User: The target is kinesin light chain from Sordariomyceta, possibly a single domain of it.

Target sequence: MLTSIGNLASTFWKQGRWEEAEKLNIRVLEARKTKLGANHPDTLVSMGNLASTYRIQGRWKEAEKLEVQALEMSKMKLGTDHPDTLASMNDLAGIYWDSTRFEEAKTLMRHCVQLRGVRLGDKHLDYLSAAKTLARWES

Starting nanobody, numbered sequentially along the chain: QVQLQESGGGLVQAGGSLRLSCAASGNIFDIDHVGWYRQAPGKEREFVAAIPDAGGWAYADSVKGRFTISRDNAKNTVYLQMNSLKPEDTAVYYCASMKDSYWGQGTQVTVSS

Here is the predicted structure of the unmutated complex.
């Protein structure tokens, strides 16, 4: 049931129905916190989905709050250089960039690129994507 | 280096109209969620309008019924038609892709009372 509601939220998000997606994502996030706990991987995914919904609406402070929480929990549960932790770091850097916090964004993205290079290798698509973004920001 | 270029800003009286253009030097439709954001003096950037991934149009409540986003595939350009302008619409307007965190340079819109 929660997975089906999450899928509908994703459909609404792709359709630009971001207020409707937000309402469903909040329901899923709160239910997963209660049933699975705040640190459960599915709960962290729900945090990221809600942050993405806030981000596209320009609600960067709300997006940052959730993504910082998700990043910190991912560091504790999975480790500081786990691929999912690095994905959260990448997303937080994007939020900083979009909210005109350029130096914070670049500092965080440099760290993400370095760790992705070490953990995944310099031919991995996630590394290449982050490196391309960083190069654009520093140009 | 910049792949999004805004134009069409200017000074207009309240009640007037302007059309903003966002021209891409690459394929703009490889850039998900192309949209318009604005920043008024002393305020944070805010969402105005976008073309979502699945097609269609999205608008902030403050501009619904007054602003229309559209695109011209042949010109690789996204437009923002702004009607019934108010002094509160005064801002720098940015064309952006949120998925790529890519922002244009902005174009100034000033609405006089």
């Amino acid at each position: 049931m929660l997975t089906s509601i999450g899928n509908l939220a994703s459909t609404f998000w792709k359709q630009g129905r971001w207020e409707e997606a937000e309402k469903l994502n909040i329901r899923v996030l709160e239910a997963r916190k209660t049933k699975l706990g705040a640190n459960h991987p599915d709960t962290l995914v729900s945090m990221g989905n809600l942050a993405s919904t806030y981000r596209i609406q320009g609600r960067w402070k709300e997006a940052e709050k959730l993504e910082v929480q998700a990043l910190e929990m991912s560091k504790m549960k999975l480790g500081t250089d786990h691929p999912d932790t690095l994905a959260s770091m990448n997303d937080l850097a994007g939020i900083y960039w979009d909210s005109t916090r350029f130096e914070e964004a670049k500092t965080l993205m440099r760290h993400c690129v370095q760790l992705r290079g070490v953990r995944l290798g310099d031919k991995h698509l996630d590394y290449l994507s982050a490196a391309k973004t960083l190069a654009r920001w520093e140009s | 280096q910049v792949q999004l270029q805004e134009s069409g800003g200017g000074l207009v009286q309240a009640g007037g109209s302007l059309r903003l253009s966002c021209a891409a030097s690459g394929n703009i439709f490889d850039i998900d969620h192309v949209g318009w954001y604005r920043q008024a003096p002393g305020k944070e950037r805010e969402f105005v309008a976008a073309i979502p991934d699945a097609g269609g149009w999205a608008y902030a409540d403050s501009v619904k019924g007054r602003f229309t986003i559209s695109r011209d595939n042949a010109k690789n350009t996204v437009y923002l038609q702004m009607n019934s302008l108010k002094p509160e619409d005064t801002a720098v307007y940015y064309c952006a892709s949120m998925k790529d965190s890519y922002w244009g340079q902005g174009t100034q819109v000033t609405v006089s009372s």

All structures and binding effects here are computed with a model, not measured.

What does Y102G, in the nanobody's CDR3, do?

Reply: It is predicted to be severely damaging. In the starting design, Y102 lies against target R136, and with glycine there the model cannot place the nanobody reliably. Losing the ring may matter, as may the extra backbone flexibility of glycine. The starting design remains the current lead.

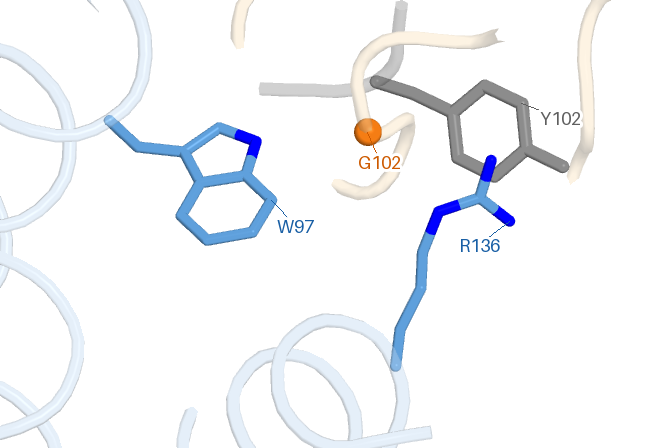
Y102G near target W97 and R136, with the old side chain in gray, the new residue in orange and target residues in blue. In every panel, a dashed line is a polar contact in that particular model; the discussion ignores those that don't recur across predictions.

User: What about A58W, in CDR2?

Reply: Computed binding goes down. A58 touches target W18, and tryptophan keeps that contact while reaching target E19. However, binder A54 loses its contacts with target K14 and Q15, including a backbone hydrogen bond to K14. The large ring probably pushes the neighboring part of CDR2 out of place. The replacement is not kept.

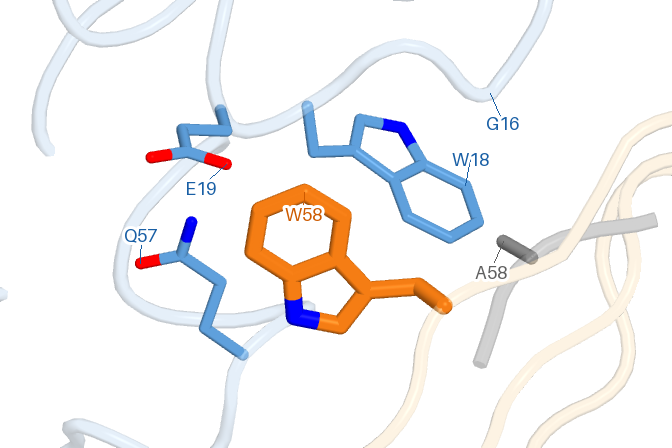
A58W beside target G16, W18, E19 and Q57.

User: How does P52L, in the same loop, fare?

Reply: This mutant is a better predicted binder and becomes the current lead. Proline rests against target Q15 and G16, where a helix ends, whereas leucine meets target W13, K14 and W18. A flexible hydrophobic side chain plausibly suits the two tryptophans. Binder A58 also picks up target G16, although A54 gives up its backbone hydrogen bond to K14 and its contact with Q15.

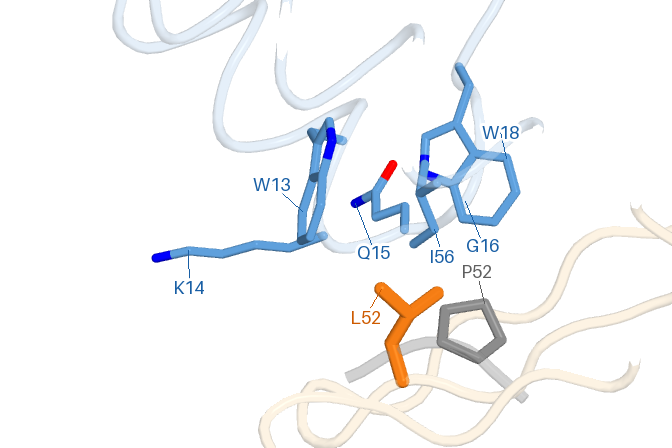
P52L among target W13, K14, Q15, G16, W18 and I56.

User: And if that leucine becomes threonine, L52T?

Reply: Predicted affinity rises again. Threonine drops leucine's contacts with target W13 and W18, but stays against K14 and forms a hydrogen bond to its backbone. Carbonyls near the end of a helix often lack partners, so a small polar side chain may be more useful here than extra hydrophobic surface. The current lead now carries T52.

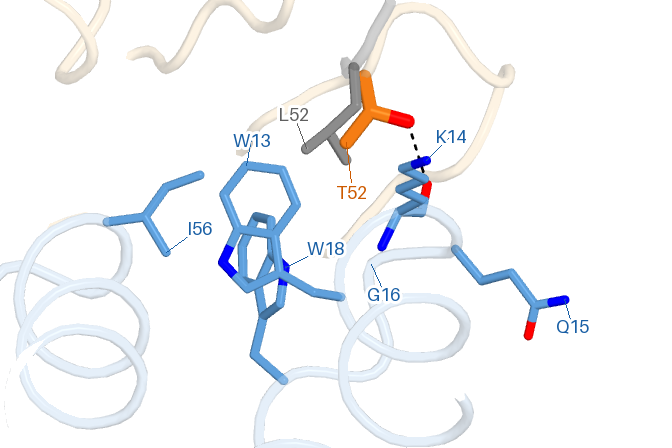
L52T with target W13, K14, Q15, G16, W18 and I56.

User: What happens with K99M, in CDR3?

Reply: Computed binding goes down sharply, so K99 stays. The lysine has no consistent target contact, while methionine reaches target W13, and binder T52 gains a contact with W18. Meanwhile, binder S101 loses its hydrogen bond to the backbone of target G94. A shift in CDR3 or the lost charge may contribute, but the contacts do not clearly explain so large a drop.

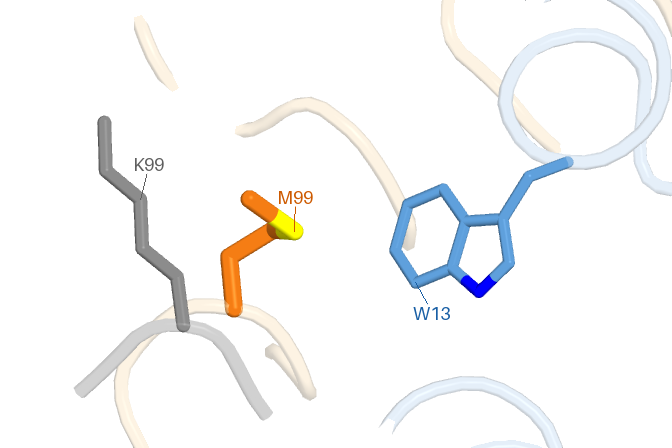
K99M next to target W13.

User: What is the effect of S101V, further along CDR3?

Reply: The mutant is far less likely to bind, by the model. S101 hydrogen-bonds to target R55, D98 and the backbone of G94, sits against W97 and W137, and bonds to R136 through its own backbone. With valine, no dependable binding arrangement emerges. Valine is branched and has no hydroxyl, so it probably neither fits this site nor satisfies its polar groups. Serine is retained.

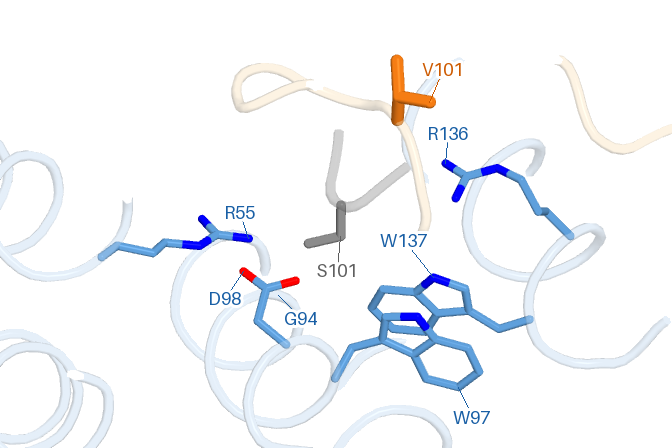
S101V laid onto the earlier design's pose, with target R55, G94, W97, D98, R136 and W137.

User: Back in CDR2, how does A58M compare with the current lead?

Reply: It is a poorer predicted binder and is set aside. Alanine touches target G16 and W18. Methionine keeps W18 but trades G16 for E19, and binder T52 gains a contact with W18. Since tryptophan also reaches E19 without benefit, bulk at position 58 seems to interfere with how the loop settles on the target.

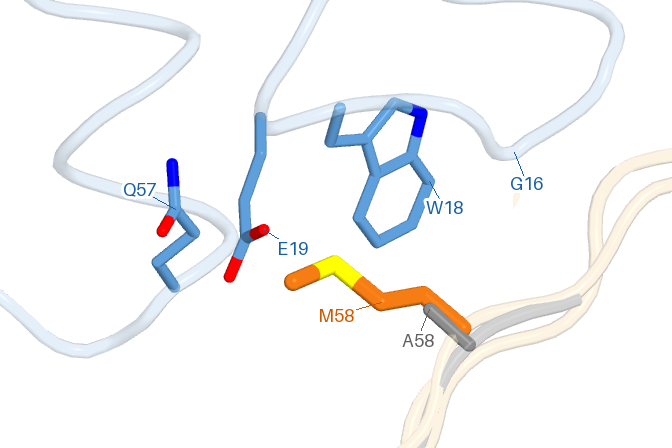
A58M alongside target G16, W18, E19 and Q57.

User: What does S101A do?

Reply: Predicted affinity falls. Alanine keeps the backbone hydrogen bond to target R136 and the contact with W137, but loses serine's bonds to R55, D98 and G94 and its contact with W97. A new salt bridge between binder D53 and target K14 does not make up the difference. Because alanine adds no bulk, this suggests that the hydroxyl itself matters. The current lead is unchanged.

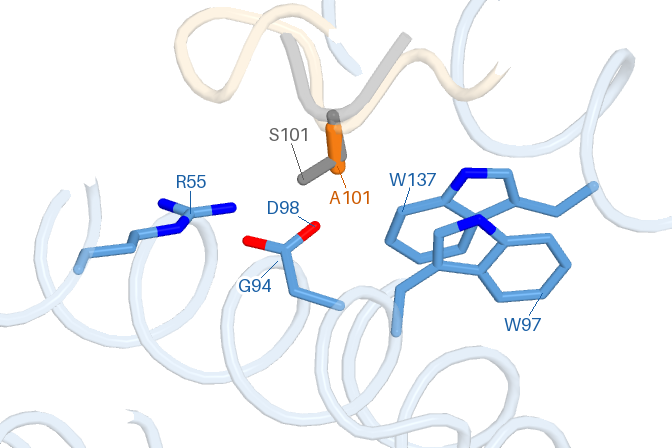
S101A amid target R55, G94, W97, D98 and W137.

User: And a positive charge there, S101R?

Reply: That replacement is predicted to be highly damaging and is dropped. The model finds no convincing complex, so there are no new contacts to compare with serine's. Arginine could in principle pair with target D98, but it is probably too long for the site and would bring its charge close to target R55.

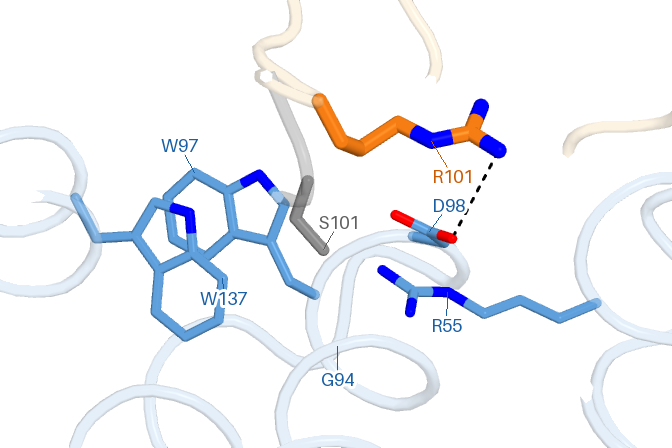
S101R with target R55, G94, W97, D98 and W137.

User: How about G56D, in CDR2?

Reply: Computed binding goes down a long way. Glycine only grazes target K14, Q15 and G16. Aspartate presses against Q15, while binder T52 loses both its hydrogen bond and its contact with K14, and binder M98 stops resting on target R55.

Binder H33 gains target W18 and binder E44 forms a salt bridge with target K61, which hints that the whole nanobody shifts. There may be too little room for aspartate where CDR2 approaches the helix end. G56 stays.

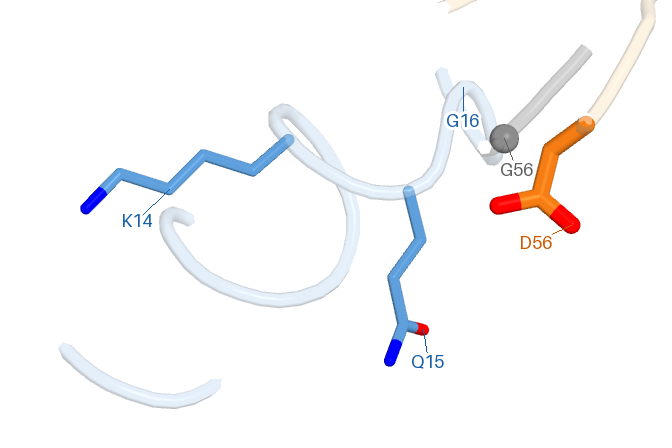
G56D beside target K14, Q15 and G16.

User: What does the model make of S101E?

Reply: It is a much poorer predicted binder, and serine again stays. No trustworthy bound structure takes the place of the serine's hydrogen-bond network. Glutamate might complement target R55, but it would also lie near the acidic D98. With both charges faring badly, excess size is a likely shared cause.

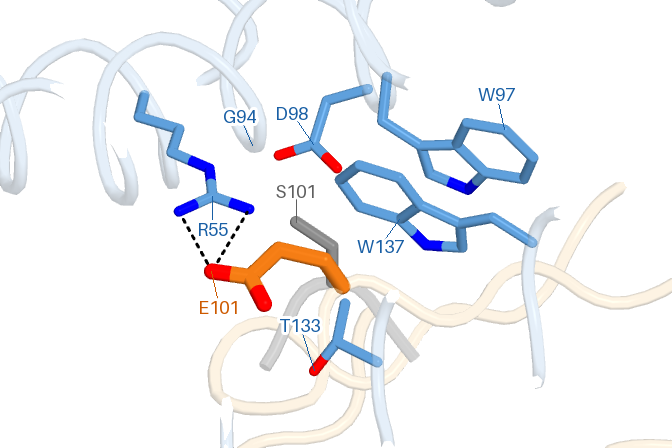
S101E among target R55, G94, W97, D98, T133 and W137.

User: What does Y102G do now that the current lead carries T52?

Reply: Predicted affinity falls steeply here too. This time a complex is modelled, in which glycine loses the tyrosine's contact with target R136 and only brushes W97. Binder S101 loses its bond to target G94, and framework R45 loses target D98 and T100.

New interactions appear from binder D53 and G56 to target K14, and from the S101 backbone to target W137, but they do not compensate. The tyrosine may help position this whole side of the interface, and it is kept.

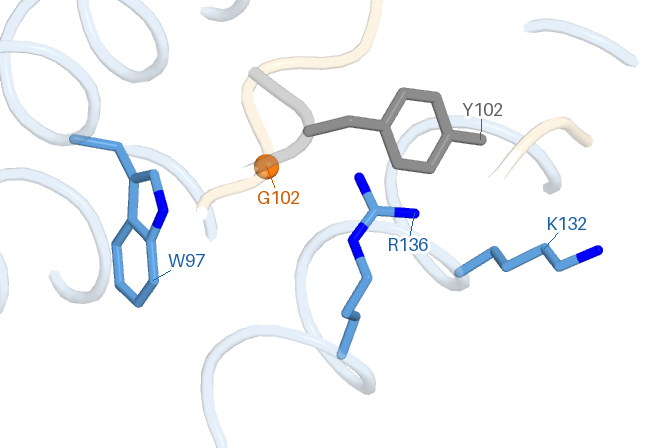
Y102G near target W97, K132 and R136.

User: What happens with T52H?

Reply: By the model, this mutant is much less likely to bind. Like threonine, histidine touches target K14 and hydrogen-bonds to its backbone, and it adds contacts with Q15, G16 and W18. However, framework F47 loses its contact with target W18. The rigid ring may crowd that area, though the contacts only partly account for the size of the loss. The current lead keeps T52.

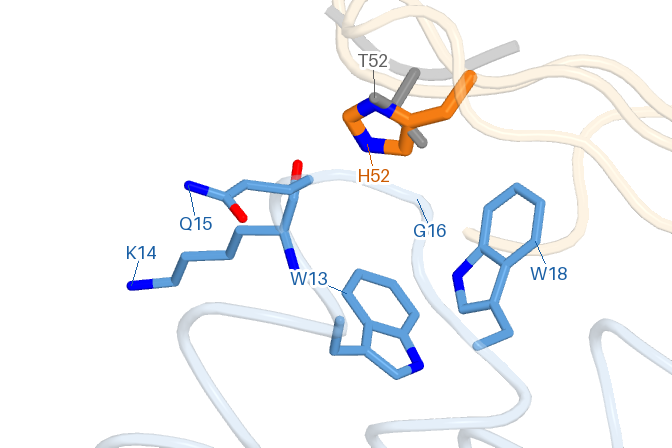
T52H with target W13, K14, Q15, G16 and W18.

User: And A58G?

Reply: This replacement is predicted to be advantageous and joins the current lead. Glycine only skims target G16 and W18, which alanine touches directly. Binder W57 now forms a backbone-to-backbone hydrogen bond with target Q15, T52 reaches target W13, and R45 meets target W60, although binder M98 loses W60 and D98. Removing the methyl group probably lets the CDR2 backbone settle closer, which fits the poorer results with tryptophan and methionine.

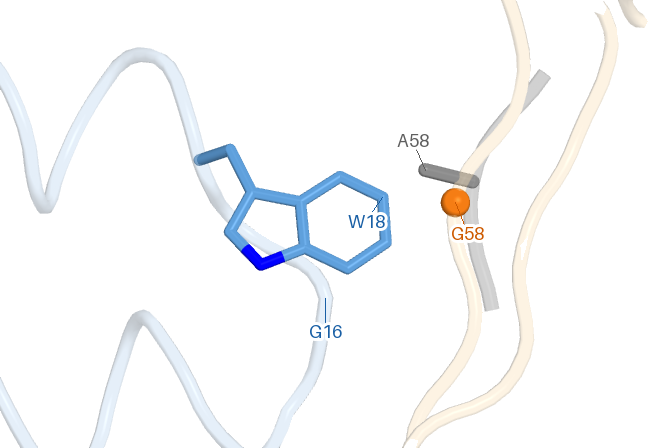
A58G next to target G16 and W18.

User: What about H33F, in CDR1?

Reply: Computed binding goes down markedly, and histidine is retained. H33 touches both target W13 and I56, whereas phenylalanine keeps only I56. Binder M98 also loses target S52 and I56, and S101 loses its backbone hydrogen bond to target W97. The larger, nonpolar ring seems to disturb the adjacent CDR3, even though the surface it faces is hydrophobic.

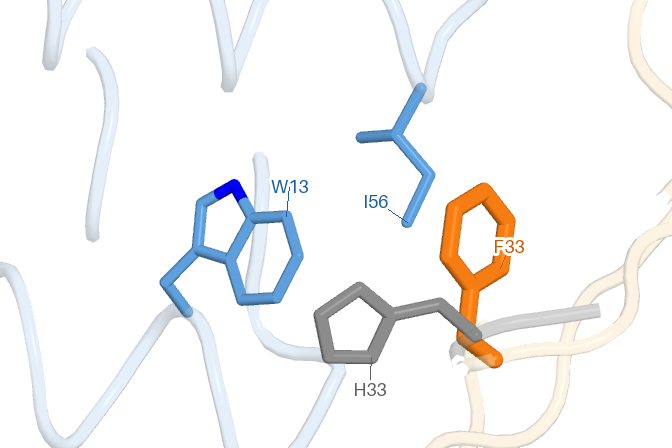
H33F beside target W13 and I56.

User: Which design comes out best overall?

Reply: The best is P52T/A58G, a far better predicted binder than the starting nanobody, with a confidently modelled interface. Both replacements lie in CDR2, and threonine arrives by way of leucine.

Final sequence: QVQLQESGGGLVQAGGSLRLSCAASGNIFDIDHVGWYRQAPGKEREFVAAITDAGGWGYADSVKGRFTISRDNAKNTVYLQMNSLKPEDTAVYYCASMKDSYWGQGTQVTVSS

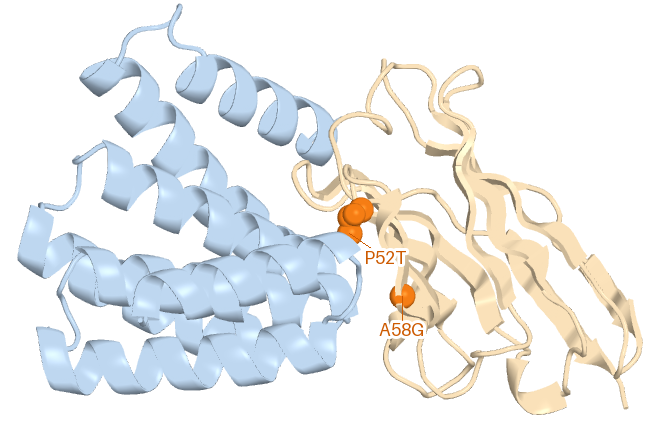
The whole final complex, with the target in pale blue, the nanobody in pale orange and the P52T/A58G changes as orange spheres.

User: What does this target want from a binder?

Reply: The predictions favor a CDR2 that lies close to target residues W13 to W18. Threonine at binder position 52 bonds to the K14 backbone, while glycines at 56 and 58 appear to leave room for backbone hydrogen bonds from G56 and W57 to target K14 and Q15.

In CDR3, they favor serine at 101, whose small polar side chain links target R55, G94 and D98, along with Y102 against target R136. Lysine is preferred to methionine at 99, and in CDR1 histidine is preferred to phenylalanine at 33.

Other binder residues share the modelled interface but are untested. F47 and A50 cover target W18, M98 lies against target R55 and I56, and Y37, R45 and W103 gather around target W60.

The predictions disfavor bulk at binder position 58, aspartate at 56, histidine at 52, glycine at 102, and larger or hydroxyl-free side chains at 101. They also argue against reaching for extra contacts when a bigger side chain displaces existing ones.